Q: The target is the uncharacterized protein slr1565 from Synechocystis sp.

Target sequence: MLQLTPSAAQEIKRLQHSRQLTRHHFRLAVRPGGCAGWLYHLDFVPEITADDLEYESGGVTVLVDSQSAGYLHNLKLDYAEDLMGGGFRFTNPNAAQVCSCSLSFAPNLEKNL

Starting antibody Fv, each chain numbered sequentially: VH: EVQLVQSGAEVKKPGASVKVSCKASGYTFTDYEIHWVRQAPGQGLEWIGGIDPENIEKVYRRKFQGRVTMTADTSTSTVYMELSSLRSEDTAVYYCARLTHSTSFDVWGQGTLVTVSS VL: DVQVTQSPSSLSASVGDRVTITCRSSQSLIELLGKNQMSWYLHKPGKAPQLLIYEASNRASGVPDRFSGSGSGTDFTLTISSLQPEDFATYYCMQSWSGGGTFGQGTKVEIK

Computed backbone of the complex, before any changes:
Amino acid sequence: MLQLTPSAAQEIKRLQHSRQLTRHHFRLAVRPGGCAGWLYHLDFVPEITADDLEYESGGVTVLVDSQSAGYLHNLKLDYAEDLMGGGFRFTNPNAAQVCSCSLSFAPNLEKNL
Amino acid sequence: EVQLVQSGAEVKKPGASVKVSCKASGYTFTDYEIHWVRQAPGQGLEWIGGIDPENIEKVYRRKFQGRVTMTADTSTSTVYMELSSLRSEDTAVYYCARLTHSTSFDVWGQGTLVTVSS
Amino acid sequence: DVQVTQSPSSLSASVGDRVTITCRSSQSLIELLGKNQMSWYLHKPGKAPQLLIYEASNRASGVPDRFSGSGSGTDFTLTISSLQPEDFATYYCMQSWSGGGTFGQGTKVEIK
């Protein structure tokens, strides 16, 4: 199951309030791109599509489109602060490669071989 | 032996709610997600949603969002599905099923017939 | 939605026949570990569905050797090598790429 840590859920709620997006929906997606081939994409969107799945974690509803869903199984989204400010952290136990920015990944095909 | 045992058949009027229970035994309850699947008369199988009893994470098919609530009671190893604002098209047999780590349903409850009629 | 389409929707067969059912997905079902998120179920009236095949090709515990699954990506096949009297049922494929899954519309296998 897709999971938000308590800190990630708190930060999503804080961003939603501070940006006055209370009528918007939090979406987590993957898109082609980045140094590892796939990027995580976080957004607040005005509309839910018929294709969306709805996960509930930490009091947050997370929308995931069907094209993204299989890449996000058992993904853990965390939020942590560092010296350069705060940032979301992605833990995908199946990702073979993660870019240095931690925003891109590649599929792990080795476990099938 | 691994078992899922569901509550008995229900007859409801349109606009009412129904709550179906699914009691698990024979395995560590918090190690597996429990999902719900229904079959309306003359129709195929339709997935509704699921719950992870370890941390109470949930996923719902969008069609049921706003009408379905899933809960778990770890002390009784029981999952509940509540479907509200019932319509005649909600008449179906409702199954709970255990999701494996291979994303398949290996153990199913016996099914609960829910009939919605005026 | 990730859609799965079964073919045929029904068929008539005799005991001992070789039966082949196909399932096509609207997108690839290969997940991050390279496993196919496709499973096959048998469903008889008045009974719960029964898992036959998981991850496209692995037989579930207790499933006879006459059942086999093959295929990868978007195209999958269930084969019953020698149909038995207890095999007359409706068969469903299921993708588990999105959510808990989407079932195909079913294939009813009837006695000829």
């Amino acid at each position: 199951m897709l999971q938000l840590t308590p800190s990630a859920a708190q930060e999503i709620k804080r961003l939603q309030h501070s940006r006055q997006l209370t009528r918007h929906h939090f979406r987590l997606a993957v898109r082609p791109g980045g140094c590892a081939g796939w990027l995580y994409h976080l957004d607040f969107v005005p509309e839910i599509t018929a294709d969306d799945l709805e996960y509930e974690s930490g009091g947050v509803t997370v929308l995931v489109d069907s094209q993204s869903a299989g890449y996000l199984h058992n993904l853990k989204l965390d939020y942590a602060e560092d010296l350069m400010g705060g940032g979301f952290r992605f833990t995908n136990p199946n990702a073979a490669q993660v870019c240095s920015c931690s925003l891109s990944f590649a599929p792990n095909l080795e476990k099938n071989l | 032996e691994v078992q899922l045992v569901q509550s008995g058949a229900e007859v409801k009027k349109p606009g009412a709610s129904v709550k179906v229970s699914c009691k698990a035994s024979g395995y560590t309850f918090t190690d597996y997600e429990i999902h719900w699947v229904r079959q309306a008369p003359g129709q195929g199988l339709e997935w509704i949603g699921g719950i992870d009893p370890e941390n109470i994470e949930k996923v719902y098919r969008r069609k049921f969002q706003g009408r379905v609530t899933m809960t778990a009671d770890t002390s009784t190893s029981t999952v509940y599905m509540e479907l509200s604002s019932l319509r005649s098209e909600d008449t179906a047999v409702y199954y709970c099923a255990r999701l494996t780590h291979s994303t398949s349903f290996d153990v199913w409850g016996q099914g609960t017939l829910v009939t919605v009629s005026s | 939605d990730v859609q799965v389409t079964q073919s045929p929707s029904s068929l008539s067969a005799s005991v001992g026949d070789r039966v082949t059912i196909t399932c096509r997905s609207s997108q690839s079902l290969i997940e991050l570990l390279g496993k196919n998120q496709m499973s096959w179920y048998l469903h008889k009236p008045g009974k719960a569905p029964q898992l036959l095949i998981y991850e496209a090709s692995n037989r579930a515990s207790g499933v006879p050797d006459r059942f086999s699954g093959s295929g990868s990506g978007t195209d999958f096949t269930l084969t019953i090598s020698s149909l038995q009297p207890e095999d007359f049922a409706t068969y469903y494929c299921m993708q588990s790429w999105s959510g808990g899954g989407t079932f195909g519309q079913g294939t009813k296998v009837e006695i000829k």

A: All structures and changes in binding discussed here are computed predictions, not measurements.

Q: What does heavy Glu33Ser do?

A: The modelled interaction gets weaker, so the starting design remains the current lead. CDR-H1 loses a negative charge, but neither version docks reliably enough for contacts to explain the result.

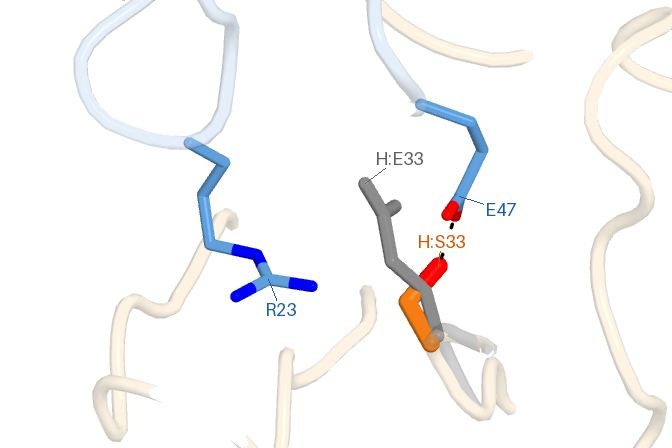
Heavy Glu33Ser with the old binder overlaid on the new pose: old side chain gray, new one orange, target Arg23 and Glu47 blue. Only one of the repeated predictions is pictured each time, with dashes for its possible hydrogen bonds; the text follows the consensus of the predictions, so the two can differ.

Q: And heavy Glu57Ala and Val59His with light Leu32Tyr?

A: Predicted binding weakens. The mutant alters CDR-H2 and adds an aromatic ring to CDR-L1, but its placement on the target stays uncertain.

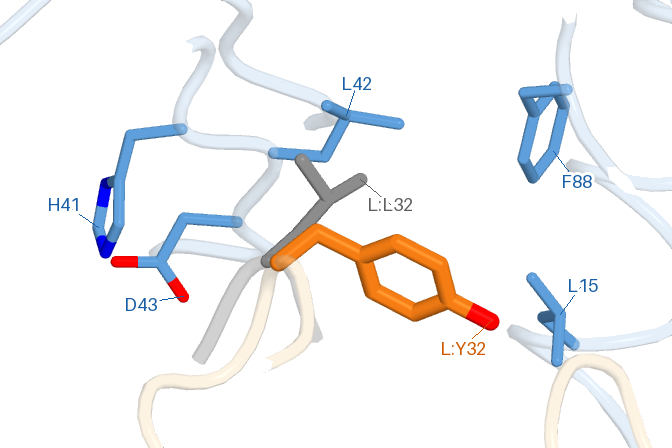
Light Leu32Tyr near target His41, Leu42 and Phe88, with the old binder overlaid on the new pose.

Q: What about heavy Glu57Lys with light Trp97Leu and Gly99Phe?

A: This is also weaker in the model. It reverses a CDR-H2 charge and redistributes bulk in CDR-L3, with no dependable structure to show which matters.

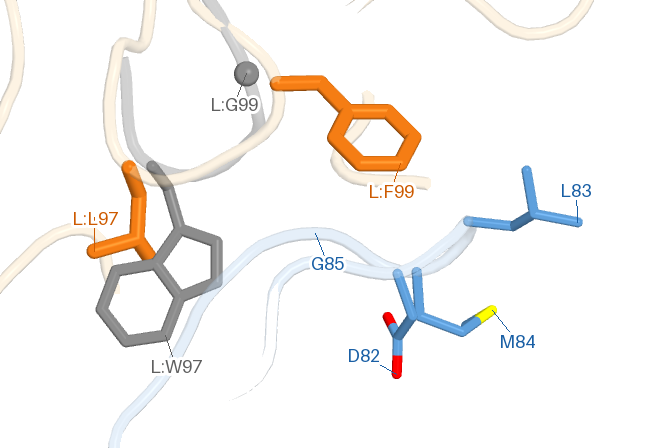
Light Trp97Leu and Gly99Phe near target Leu83 and Met84, with the old binder overlaid on the new pose.

Q: How does light Gln27Val fare?

A: The computed interaction weakens. A polar CDR-L1 side chain becomes branched and hydrophobic, but the docking is too uncertain to supply a reason.

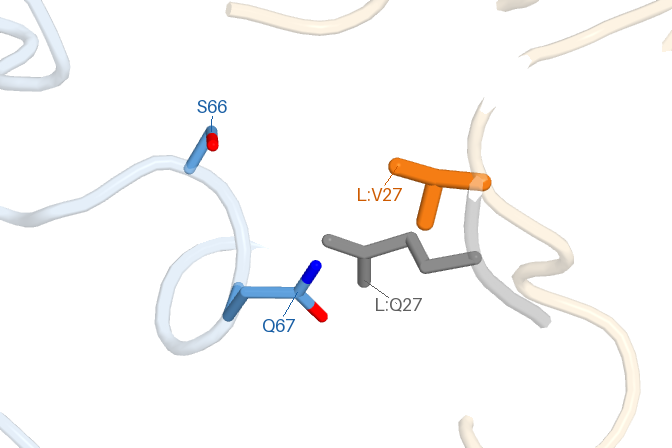
Light Gln27Val with target Ser66 and Gln67.

Q: What happens with heavy Thr103Arg plus light Leu33Asn and Gln37Leu?

A: The modelled interaction gets far stronger, and this mutant becomes the current lead, now with a well-defined pose. In CDR-H3, the long heavy Arg103 side chain lies against target His73 and hydrogen-bonds to it. In CDR-L1, light Asn33 just grazes target Asn94, as light Leu37 does target His73. Arginine makes the clearest contact, but the gain cannot be assigned to any one mutation.

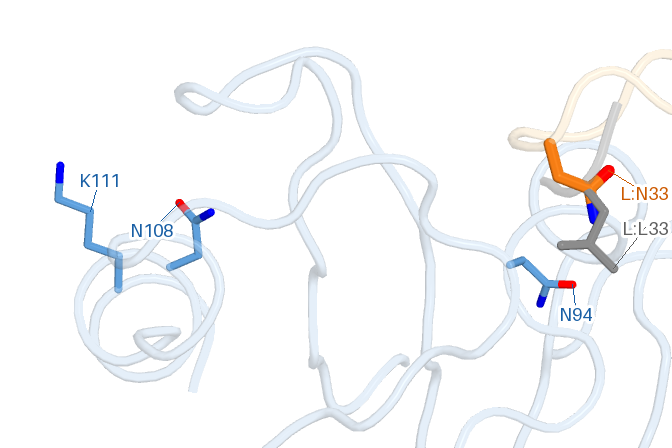
Light Leu33Asn with target Asn94, Asn108 and Lys111.

Q: On that background, what does light Ser98Phe do?

A: Predicted binding becomes much weaker. This CDR-L3 serine rests against target Ser66, whereas phenylalanine meets target Gln67. Neighbouring light Trp97 loses its hydrogen bonds to the backbone of both residues, and heavy Arg62 loses its bond to the target Thr49 backbone. The ring probably prevents the loop from seating closely against this helix.

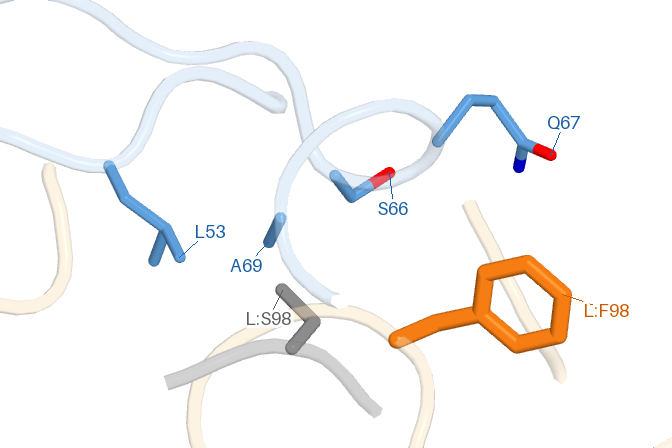
Light Ser98Phe with target Leu53, Ser66, Gln67 and Ala69.

Q: And heavy Glu57Met and Val59His with light Gln27Ser?

A: The modelled interaction gets weaker. Heavy Glu57 touches target Met1, Gln3 and Ser57; methionine trades Gln3 for target Leu2, Tyr55 and Glu56. Heavy His59 keeps valine's contacts with target Met1 and Tyr55, adding target Leu53 and a hydrogen bond to the target Glu54 backbone. Light Ser27 gives up a faint contact with target Gln67.

Although heavy Lys58 gains a salt bridge to target Glu56, heavy Tyr60 loses its backbone pairing with target Glu54, and heavy Trp47 leaves target Leu53. Those losses along the target strand may outweigh the additions.

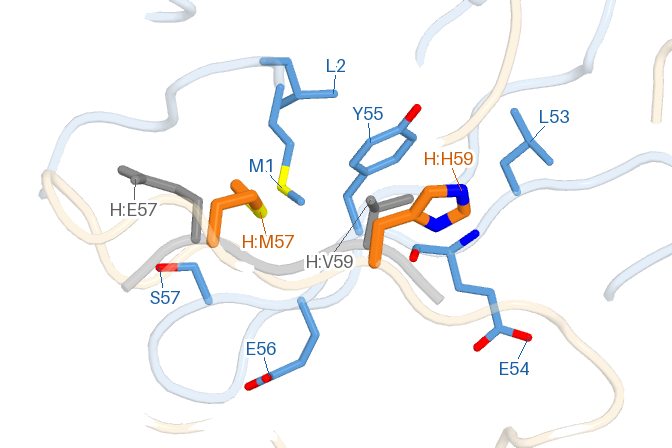
Heavy Glu57Met and Val59His with target Met1, Leu2 and Leu53 through Ser57.

Q: What about heavy Asp52Val and Glu57Leu with light Leu32Ile?

A: Together they weaken predicted binding. Both heavy positions lose their charge but keep their packing partners. Light Ile32 retains target Tyr71 and Asn94 while exchanging target Trp38 for Phe105, Ala106 and Pro107. Heavy Trp47 and Tyr60 lose the same strand contacts as before, a plausible cost that cannot be traced to one mutation.

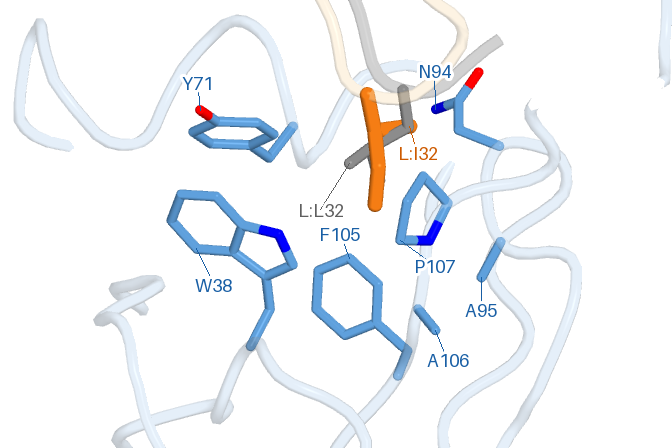
Light Leu32Ile with target Trp38, Tyr71, Asn94, Phe105 and Pro107.

Q: How does heavy Asp52Thr compare?

A: The modelled interaction is essentially unchanged, and the current lead stays. Either side chain sits against target Met1, suggesting that this CDR-H2 contact does not need a charge.

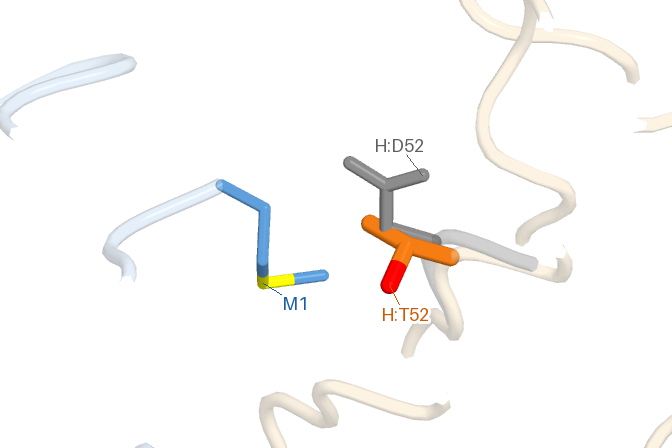
Heavy Asp52Thr with target Met1.

Q: What does heavy Glu57Gln do?

A: Computed binding gets weaker. Glutamine keeps target Gln3 and hydrogen-bonds to target Ser57, but leaves target Met1. Light Asn33 gains hydrogen bonds, while those from heavy Tyr60 to target Glu54 and heavy Arg62 to target Thr49 disappear. Since the side chain's size hardly changes, the negative charge may matter, although no salt bridge explains why.

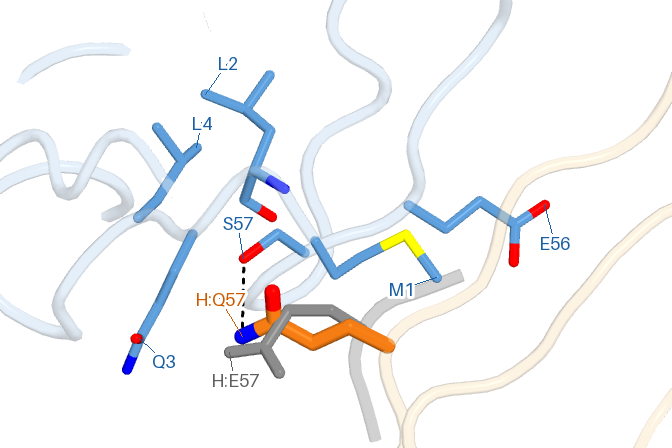
Heavy Glu57Gln with target Met1, Gln3 and Ser57.

Q: And heavy Glu57Asp?

A: The modelled interaction gets stronger, making this the current lead. Aspartate no longer reaches target Met1 or Gln3, but stays against target Ser57 and hydrogen-bonds to it. Glutamine makes such a bond too, so that alone is not the explanation. A shorter acid may fit here without disturbing the neighbouring backbone pairing.

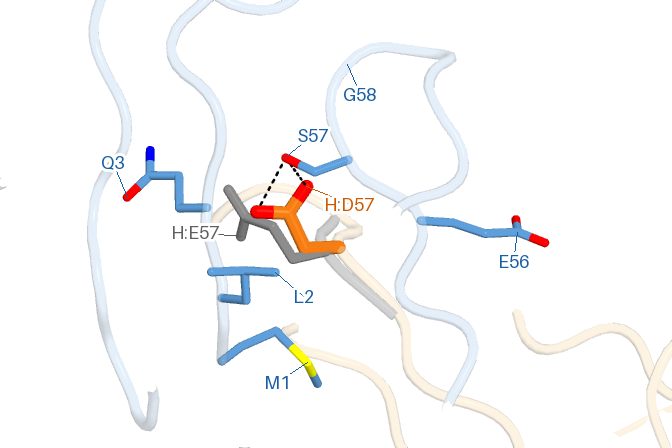
Heavy Glu57Asp with target Met1, Gln3 and Ser57.

Q: What happens with light Glu31Asp?

A: Predicted binding strengthens, and the mutation joins the current lead. This CDR-L1 glutamate only brushes target Asn94 and Leu109, and aspartate has no persistent target contact. Light Val2 newly meets target Ser66, so the benefit may be indirect; the contacts do not settle it.

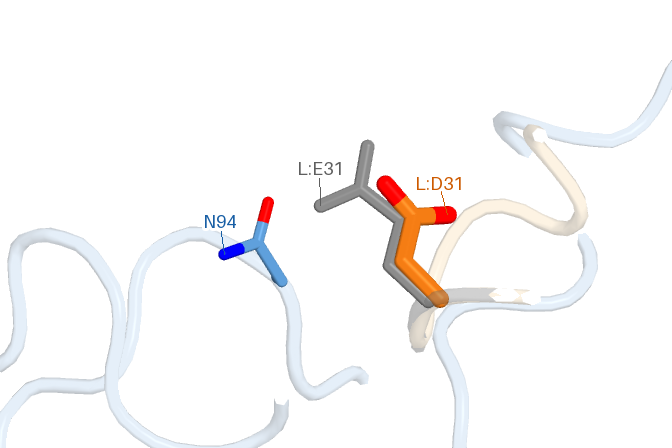
Light Glu31Asp with target Asn94.

Q: How about heavy Asp57Lys and Val59Ile with light Gln27His?

A: The modelled interaction gets far weaker. Heavy Lys57 touches target Met1, Gln3 and Ser57 but lacks aspartate's hydrogen bond. Heavy Ile59 still meets target Met1 and Tyr55, and light His27 still meets target Gln67. Heavy Trp47 and Tyr60 again lose their hold on the strand. Replacing a short acid with a long base is a reasonable suspect, but this mutant does not isolate it.

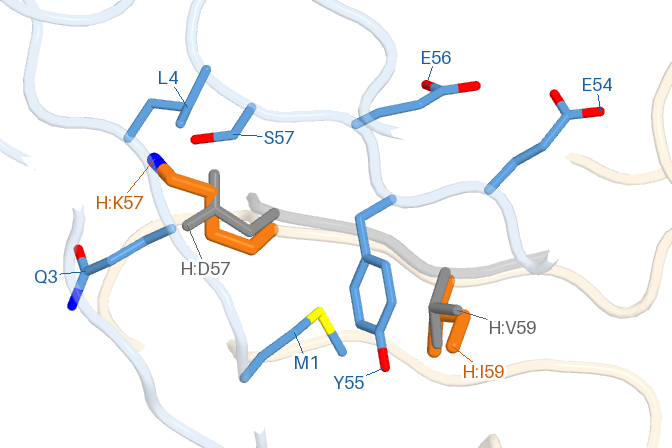
Heavy Asp57Lys and Val59Ile with target Met1, Gln3, Tyr55 and Ser57.

Q: What does heavy Asp52Phe do?

A: Predicted binding stays about level, so aspartate is retained. The ring contacts target Met1 just as aspartate and threonine do, suggesting room for bulk but no reward for it.

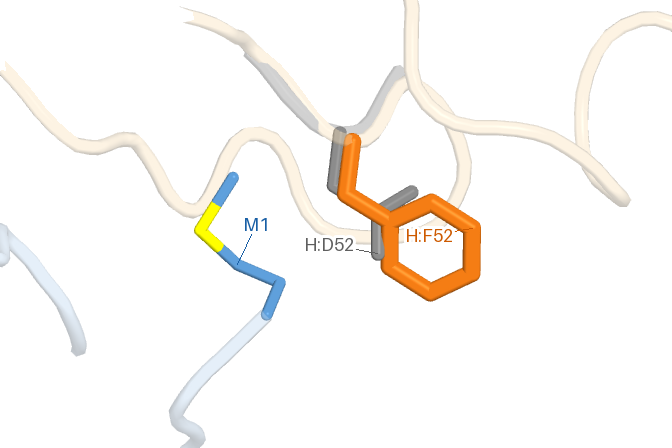
Heavy Asp52Phe with target Met1.

Q: And light Gly34Gln?

A: There is little change in the modelled interaction, and the current lead stands. This CDR-L1 glycine has no lasting target contact, while glutamine skims target Gln97. Light Leu32 and Asn33 gain hydrogen bonds, but light Val2 leaves target Ser66, so the changes may cancel.

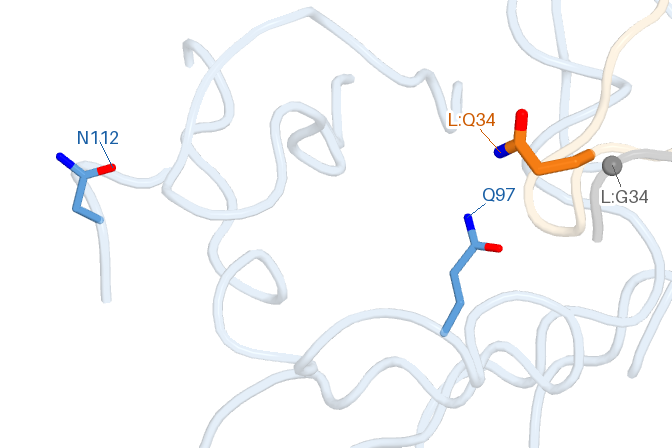
Light Gly34Gln with target Gln97 and Asn112.

Q: Which design is best overall?

A: The one carrying heavy Glu57Asp and Thr103Arg with light Glu31Asp, Leu33Asn and Gln37Leu. Its interface is confidently predicted, and its modelled interaction is far stronger than the starting design's.

Its sequence: VH: EVQLVQSGAEVKKPGASVKVSCKASGYTFTDYEIHWVRQAPGQGLEWIGGIDPENIDKVYRRKFQGRVTMTADTSTSTVYMELSSLRSEDTAVYYCARLTHSRSFDVWGQGTLVTVSS VL: DVQVTQSPSSLSASVGDRVTITCRSSQSLIDLNGKNLMSWYLHKPGKAPQLLIYEASNRASGVPDRFSGSGSGTDFTLTISSLQPEDFATYYCMQSWSGGGTFGQGTKVEIK

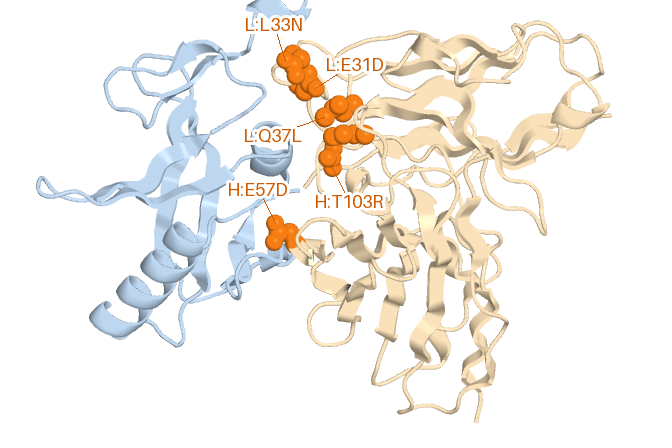
The final complex, with the target pale blue, the binder pale orange and side chains that differ from the start as orange spheres.

Q: What does this target want from a binder?

A: The predictions favor preserving two contact regions. Along the target strand, heavy Lys58 and Tyr60 pair backbone to backbone with target Glu56 and Glu54, flanked by hydrophobic heavy Trp47 and Val59. Heavy Arg62 bonds to the target Thr49 backbone, and a short acid does best at heavy 57, beside target Ser57.

Around the target helix, light Trp97 lies against target Gly70 and Tyr71 and hydrogen-bonds to the backbone, with a small serine preferred at light 98. Nearby, hydrophobic light Leu32 meets target Tyr71, Phe105 and Pro107. Heavy Arg103, reaching target His73, is favored as a set with light Asn33 and Leu37, and aspartate beats glutamate at light 31.

Heavy 52 and light 34 tolerate the single mutations tried. The predictions argue against a bulky ring at light 98, longer or uncharged replacements for heavy Asp57, and extra contacts that come at the expense of the strand pairing.